The target was a BppU N-terminal domain-containing protein from Caudoviricetes, the tailed bacteriophages. Its site comprised exposed β-strands, a hydrophobic groove between them and the surrounding polar loops.

Target sequence: MISQYWRNQIPAKPLSIQVKDQSGNDSNLSGYDEINVQMVGSNNEIMDLTGSTVISTNKNIGKIQFVWPTDRSLFDRTGDYVLQLQLSGTGKLDFTSTHTIRVRELGRVGRGDVYNR

Starting minibinder, 87 residues: MSEEVIELSYKPSKSGEEVIRNYIALPLRYYWQLKRGLMSKEAAQYNYDWAERFLRRAEEQPEKYSPRLLRRARRLFRRLKREIESQ

A model of the two together, with the target as the first chain:
């Protein structure tokens, strides 16, 4: 699954994430003290996510939400961005698989031709 | 309106050695991204402060972790700190 956004969009809806173990079951992440999001931009930049929030209150069933910054867009470039979780605690540091976010230019309005509307 | 949910997987580290190797890999990645201009000083400082706290907690339990690996992880964190300060 690929999430899609427009360049310069400030998404209003949090990104909902379900973490699974290797058997496909909902992971119990209670053993981790902090869950952080890392995002790599389309130019391979590790992005500054200042203003975002990670909600991990349901981490015991592997549910995480990423709340976008409300005062700026993270998407100043088109292309594929990569999201990954970092799971940390005393004596623990683990990483999830990645998720692709595709950012598109807000294009001309039309039925697939060159016309603007 | 159905809610779209992203699924991610992970494989937990099974040993203290695997954990500390992740504390070696992390400052290496940030150091090179910082050197290449692909990570801001501010982002590197935030991630350093966050990760260094957990390395410190591991160092406080030396009976659980290889002292050699802990020293290697700490040296890499110090190198990252020096690079951050030079930016």
């Amino acid at each position: 699954m690929i999430s899609q956004y427009w360049r310069n969009q400030i998404p209003a809806k949090p990104l909902s994430i379900q973490v699974k173990d290797q058997s496909g079951n909902d992971s119990n992440l209670s053993g981790y003290d902090e869950i952080n999001v890392q995002m790599v931009g389309s130019n391979n930049e590790i992005m500054d996510l200042t203003g975002s929030t990670v909600i991990s209150t349901n981490k015991n069933i592997g549910k995480i939400q990423f709340v976008w910054p409300t005062d700026r867009s993270l998407f100043d470039r088109t292309g594929d961005y990569v999201l990954q979780l970092q799971l940390s605690g005393t004596g623990k540091l683990d990483f999830t698989s990645t998720h692709t976010i595709r950012v598109r230019e807000l294009g001309r309005v039309g039925r697939g031709d060159v016309y603007n509307r | 309106m159905s809610e779209e949910v992203i699924e991610l997987s992970y494989k937990p580290s099974k040993s203290g050695e695997e954990v500390i190797r992740n504390y070696i890999a992390l400052p290496l990645r940030y150091y090179w991204q910082l050197k290449r201009g692909l990570m801001s000083k501010e982002a590197a400082q935030y991630n350093y402060d966050w990760a260094e706290r957990f390395l410190r907690r591991a160092e406080e339990q030396p009976e659980k972790y290889s002292p050699r690996l802990l020293r290697r992880a700490r040296r890499l964190f110090r190198r990252l700190k020096r690079e951050i300060e030079s930016q």

The binder's first strand paired with target Ser16, Gln18 and Lys20 on one side and Ser97 on the other, while two helices covered the neighbouring surface. All structures and changes in binding described here were computed, and none was checked by experiment. Each round modified the reference, meaning the best design so far, and was compared with it.

## Round 1: Ile6 and Met39

Together, p.Ile6Val and p.Met39Leu were predicted to be strongly unfavorable for binding. In the binder's strand, the shorter Val6 kept its backbone pairing but no longer reached target Met1. Loop residue Leu39 still touched target Ile46, although binder Gln33 lost its hydrogen bond to target Asn44. Neither substitution could be blamed individually.

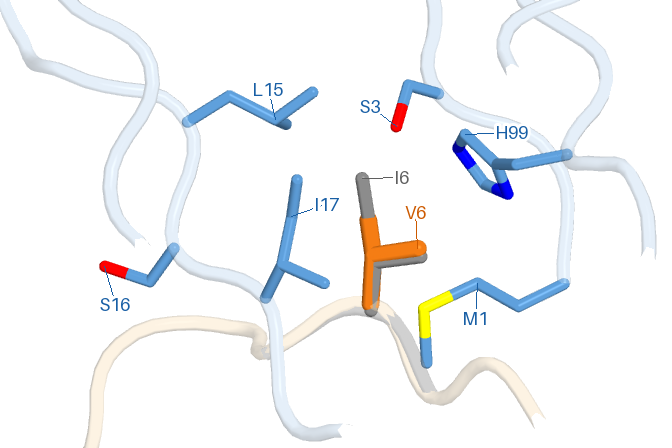
The p.Ile6Val site, with the old side chain gray, the new one orange, and target residues including Met1, Leu15 and Ile17 blue. Here and below, any dashes link polar atoms that lie close in one sampled model; the description keeps to bonds found in a majority of the models.

## Round 2: Gln33

After p.Gln33Met, the binder showed a large loss in predicted affinity. This first-helix position still lay against target Ile46, but methionine could not replace the amide's hydrogen bond to the target Asn44 backbone. Binder Tyr30 also lost its bond to target Gln86, suggesting a wider disturbance of polar contacts.

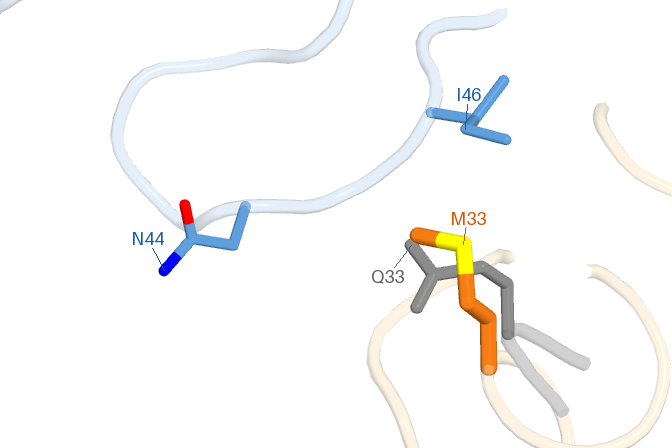
The p.Gln33Met substitution beside target Asn44 and Ile46.

## Round 3: Arg29 and Leu38

With p.Arg29Glu and p.Leu38Lys in place, modelled engagement of the target was far worse than with the reference. Arg29, in the first helix, had hydrogen-bonded to target Gln38, whereas glutamate found no lasting partner. In the binder's loop, Lys38 kept the backbone bond to target Ile46 but gave up leucine's packing against Glu45.

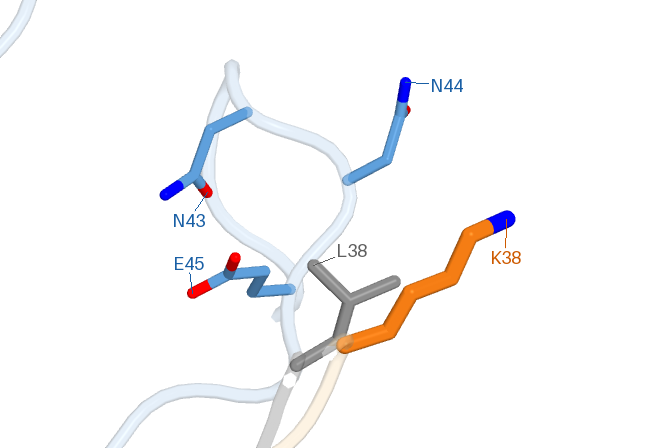
The p.Leu38Lys substitution near target Asn43, Asn44 and Glu45.

## Round 4: Lys11 and Ser13

The variant carrying p.Lys11Glu and p.Ser13Asn was predicted to bind far worse. Both loop residues gained hydrogen bonds, Glu11 to target Gln22 and Asn13 to the target Leu93 backbone. Losses elsewhere, including the backbone bond between binder Leu38 and target Ile46, may have outweighed them.

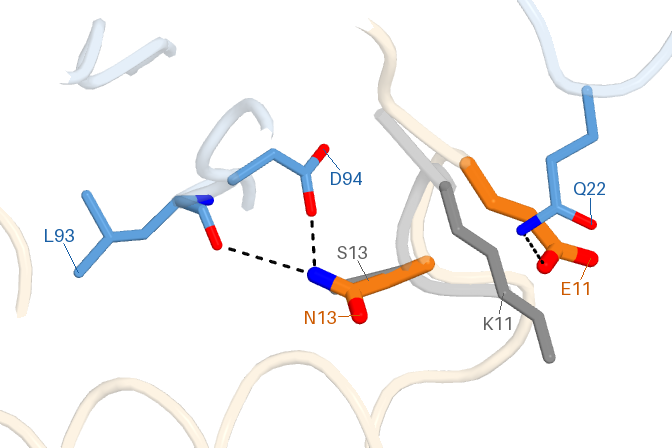
The p.Lys11Glu and p.Ser13Asn substitutions with target Gln22, Leu93 and Asp94.

## Round 5: Glu4 and Tyr30

The pair p.Glu4Trp and p.Tyr30Thr was computed to be highly unfavorable for binding. The variant could not be placed reliably, so its contacts were unknown. Binder Glu4 had rested on target Met1, while Tyr30 had reached from the first helix to target Gln38, Gln86 and Ile46. Threonine was probably too short to do likewise, though its effect was not isolated.

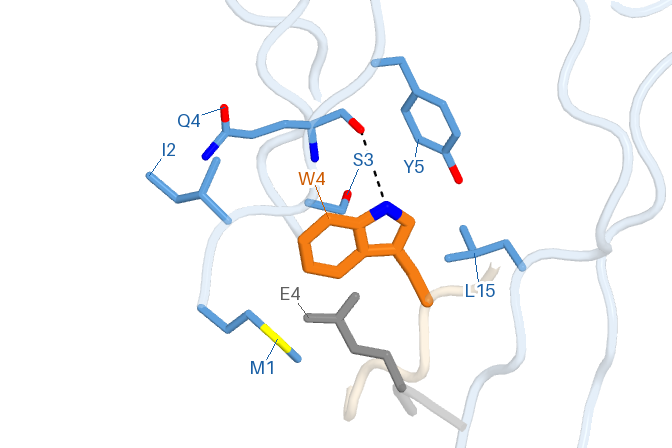
The p.Glu4Trp substitution near target Met1, Ile2, Ser3 and Leu15.

## Round 6: Leu38

After p.Leu38Arg, predicted affinity fell below that of the reference. Arginine preserved the loop's contacts with target Glu45 and Ile46, but binder Gln33 lost its bond to target Asn44. No salt bridge appeared, so placing a positive charge beside an acidic residue apparently offered little compensation.

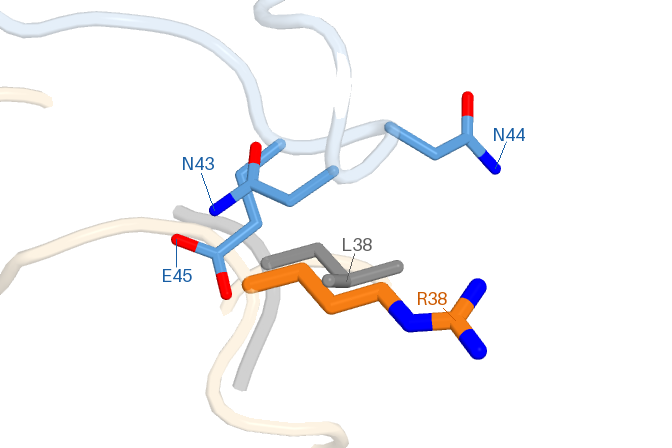
The p.Leu38Arg substitution alongside target Asn43, Asn44 and Glu45.

## Round 7: Asn22 and Tyr23

With p.Asn22Phe and p.Tyr23Gln, the target was expected to be engaged far less well. No trustworthy binding arrangement emerged. In the reference, both first-helix residues had touched target Leu93, and Asn22 had also bonded to its backbone. A phenylalanine side chain could not make that bond, and glutamine lacked tyrosine's aromatic surface, so either change might have mattered.

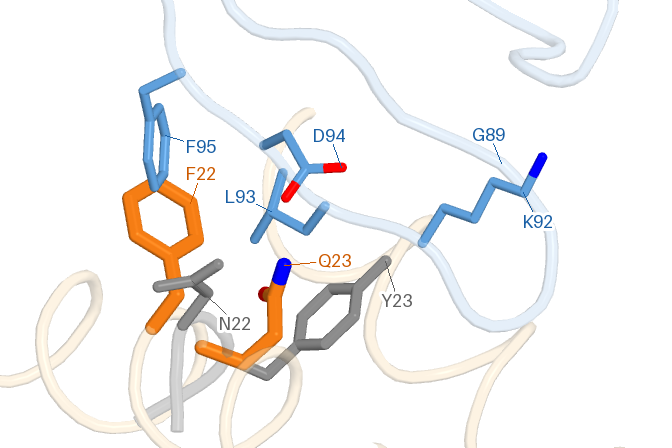
The p.Asn22Phe and p.Tyr23Gln variant laid onto the earlier design's pose, with target Lys92, Leu93 and Phe95.

## Round 8: Leu8 and Ser9

For the p.Leu8Phe and p.Ser9Leu variant, modelled binding was weaker. In the strand, Phe8 extended its packing to target Leu83 and Ser97, but binder Ile6 lost contact with target Ile17. Leu9 met target Lys20 while giving up serine's side-chain hydrogen bond to target Ser97. The added bulk seemingly did not repay those losses.

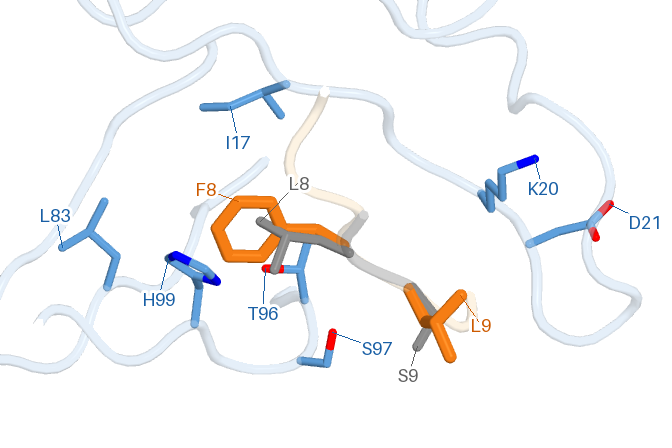
The p.Leu8Phe and p.Ser9Leu substitutions among target Ile17, Lys20, Leu83 and Ser97.

## Round 9: Arg53 and Tyr65

Combining p.Arg53Lys with p.Tyr65Gln was unfavorable for predicted binding. Lys53, in the second helix, retained the salt bridge to target Glu34, while loop residue Gln65 lost a glancing contact with target Gly91. Elsewhere the binder gained contacts around target Met47 and Thr50 and shed others at Ile17, Gln18 and Asn44, leaving no clear explanation.

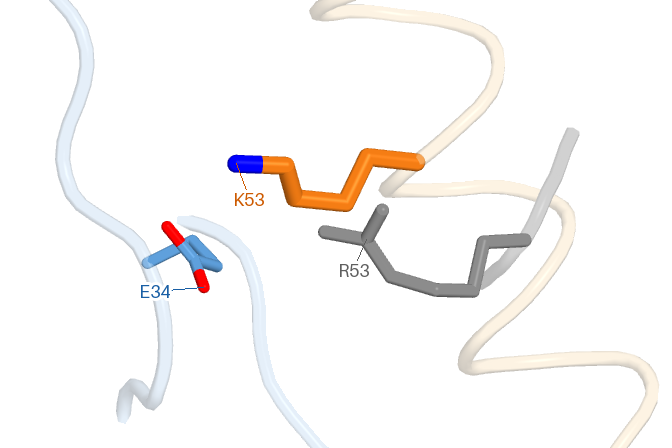
The p.Arg53Lys substitution opposite target Glu34.

## Round 10: Tyr10

After p.Tyr10Arg, the binder lost predicted affinity. Tyrosine had projected from the strand into a pocket of target Val19, Leu29, Tyr32, Leu87 and Thr96. Arginine hydrogen-bonded to target Ser27 and Tyr32 but packed only against Tyr32 and Leu87. A charged side chain probably suited this largely nonpolar pocket less well.

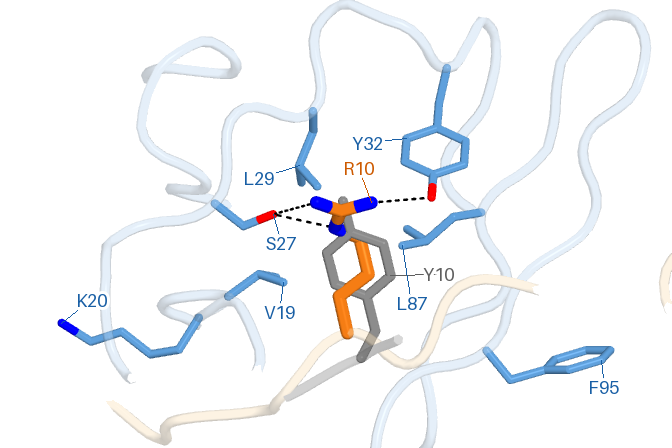
The p.Tyr10Arg substitution among target Val19, Ser27, Tyr32 and Leu87.

## Round 11: Leu8 and Tyr10

With p.Leu8Gln and p.Tyr10Ile in place, computed engagement was much poorer. Binder Gln8 found hydrogen bonds to target Leu83, Thr96 and Ser97 but lost leucine's packing with Leu85, Thr98 and His99. Binder Ile10 no longer reached target Leu29 or Thr96. Burying an amide carries a desolvation cost, which may have compounded the thinner packing.

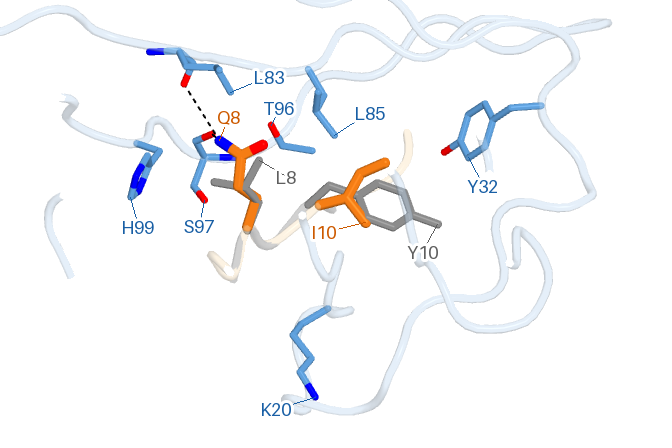
The p.Leu8Gln and p.Tyr10Ile substitutions with target Tyr32, Leu83, Leu85 and Thr96.

## Round 12: Ile6 and Tyr23

The p.Ile6Phe and p.Tyr23Phe variant was predicted to bind worse. Binder Phe6 kept the strand pairing but lost target Ile17. Binder Phe23 still lay against target Leu93, whereas its neighbour Asn22 lost both its packing and its hydrogen bond there. Either the added ring or the missing hydroxyl could have been responsible.

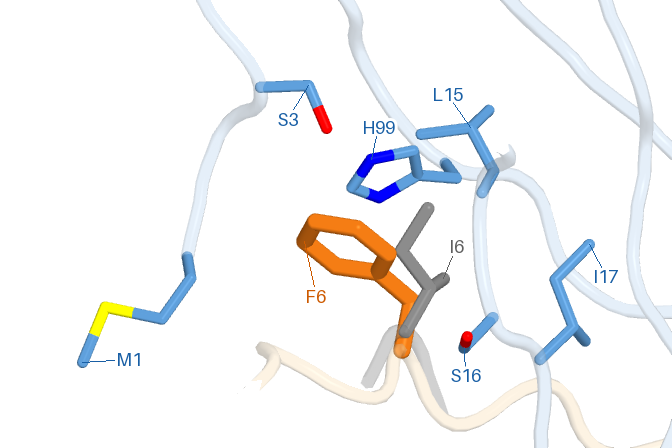
The p.Ile6Phe substitution beside target Met1, Leu15, Ile17 and His99.

## Round 13: Tyr10

On its own, p.Tyr10Leu was unfavorable for modelled binding. The backbone bonds to target Lys20 and Gln22 survived, but all of tyrosine's steady packing in the pocket disappeared. Hydrophobic character was apparently insufficient unless the side chain actually met the pocket walls.

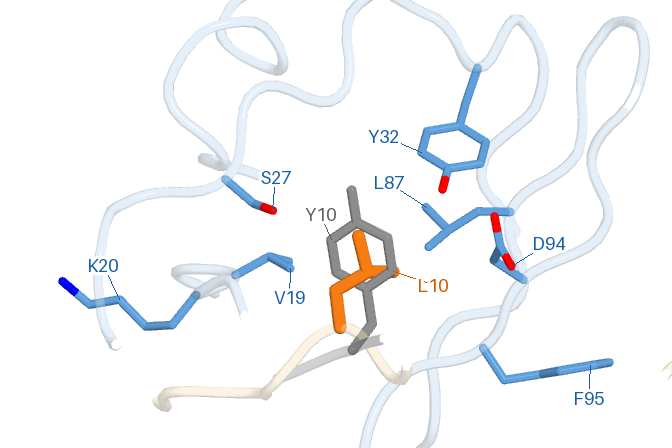
The p.Tyr10Leu substitution with target Val19, Lys20, Tyr32 and Leu87.

## Round 14: Glu42

After p.Glu42Arg, the binder showed a large gain in predicted affinity. Glutamate at this second-helix position had made no persistent contact. Arginine formed a salt bridge with target Asp48 and both packed against and hydrogen-bonded to Thr50. Reversing the charge near an aspartate plausibly explained the gain, despite the proximity of target Arg72. This variant became the reference.

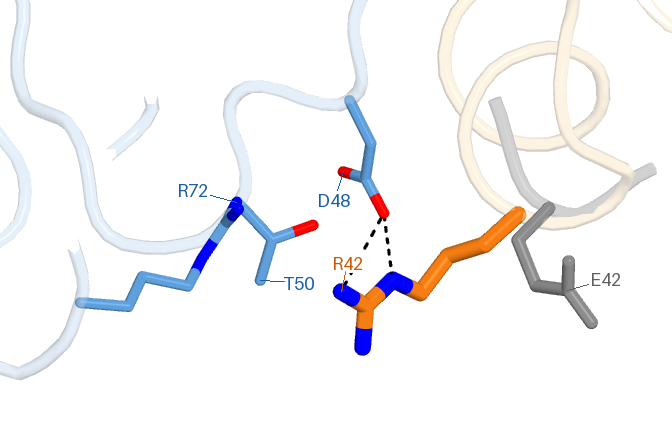
The p.Glu42Arg substitution with target Asp48, Thr50 and Arg72.

## Round 15: Leu38 and Arg56

With p.Leu38Phe and p.Arg56Lys added, the target was predicted to be engaged better than by the new reference. Binder Phe38 shifted its packing from target Glu45 to Asn44 and kept the backbone bond to Ile46. Position 56, in the second helix, had no stable target contact before or after. The ring's fit against the target loop offered a possible explanation, but neither substitution was tested alone. Both were carried forward.

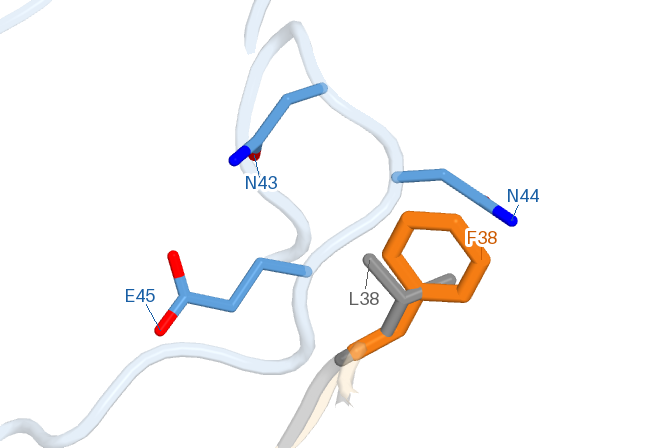
The p.Leu38Phe substitution beside target Asn43, Asn44 and Glu45.

## Round 16: Leu8 and Tyr10

For the p.Leu8Phe and p.Tyr10Val variant, predicted binding was about the same. Binder Phe8 again reached target Leu83 and Ser97, while Val10 held target Val19, Leu87 and Thr96 but lost Leu29 and Tyr32. A larger residue at one strand position may have offset a smaller one at the other. The reference stayed unchanged.

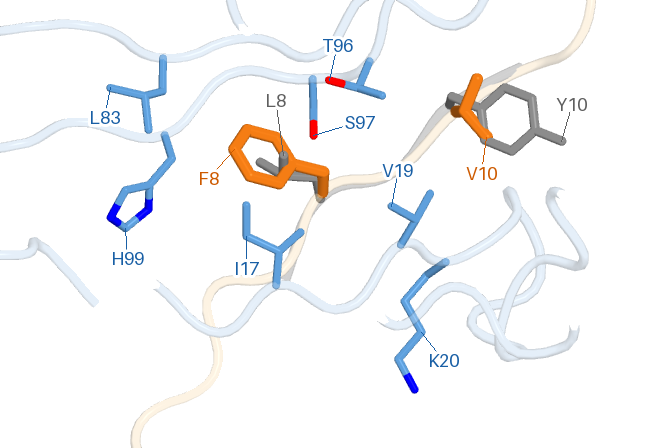
The p.Leu8Phe and p.Tyr10Val substitutions among target Ile17, Val19, Leu83 and Thr96.

## Round 17: Ser9 and Gln33

Together, p.Ser9Tyr and p.Gln33His were computed to be strongly unfavorable for binding. Binder His33 reproduced glutamine's contacts with target Asn44 and Ile46. Binder Tyr9, like leucine earlier, leaned on target Lys20 and lost the side-chain bond to Ser97. That recurrence hinted at a role for serine, although the histidine could also have contributed.

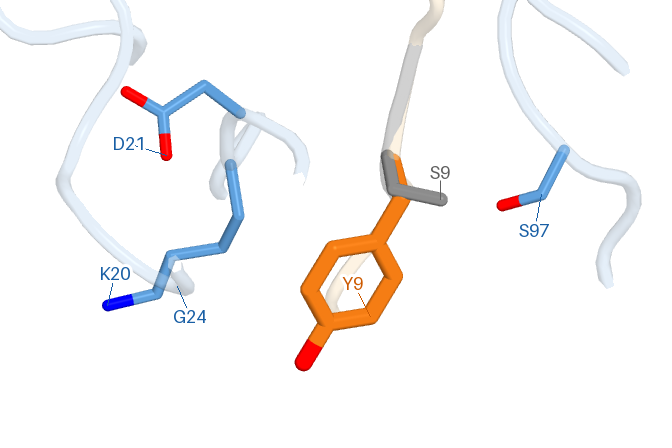
The p.Ser9Tyr substitution near target Lys20, Asp21 and Ser97.

## Round 18: Arg29

After p.Arg29Glu alone, predicted affinity dropped far below that of the reference. Arginine had by now been lying against target Ile46, and glutamate again made no lasting contact. Binder Arg42 also lost its hold on target Thr50, suggesting that the charge reversal disturbed the neighbouring helix as well.

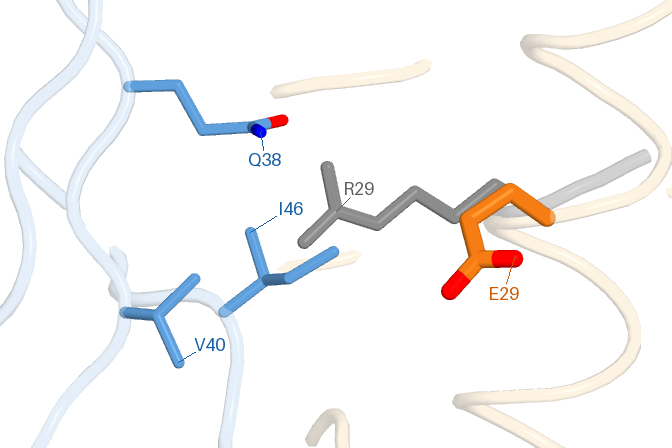
The p.Arg29Glu substitution with target Gln38, Val40 and Ile46.

## The final design and what the target favored

The best design came from round 15 and carried p.Leu38Phe, p.Glu42Arg and p.Arg56Lys. It was predicted to bind far better than the start, with a confidently modelled interface.

Final sequence: MSEEVIELSYKPSKSGEEVIRNYIALPLRYYWQLKRGFMSKRAAQYNYDWAERFLKRAEEQPEKYSPRLLRRARRLFRRLKREIESQ

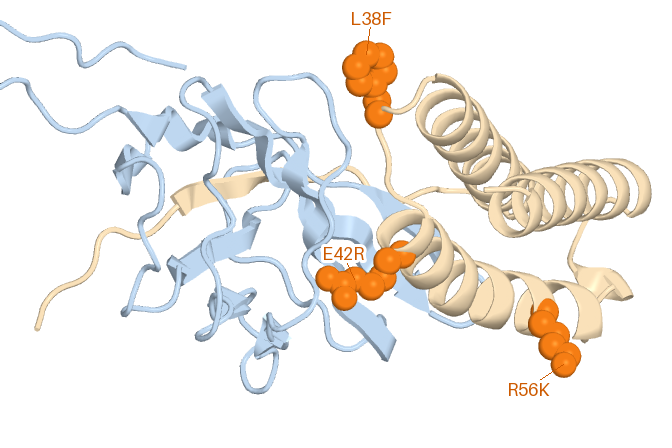
The whole final complex, with the target pale blue, the binder pale orange and side chains that differ from the start as orange spheres.

The predictions favored a binder strand that paired with the target backbone and filled the adjacent groove with Ile6, Leu8 and Tyr10. Phe8 with Val10 was a comparable alternative, so nonpolar fit seemed to matter more than any one identity. Binder position 9 appeared to suit a small hydroxyl side chain able to bond to target Ser97.

Along the binder's helices, single substitutions supported arginine at 42 facing target Asp48, arginine over glutamate at 29, and hydrogen-bonding glutamine over methionine at 33. Support for binder Asn22, Tyr23, Tyr30 and the loop's Phe38 came only from paired changes. Binder Trp50 and Phe54 supplied further aromatic packing, and Arg53 and Arg57 met target Glu34 and Asp33, though none of these was tested alone.

The predictions argued against glutamate at binder positions 29 and 42, basic residues at 38, and charged or poorly fitting side chains in the groove. Extra hydrogen bonds generally did not improve predicted binding when they came at the expense of existing packing or backbone pairing.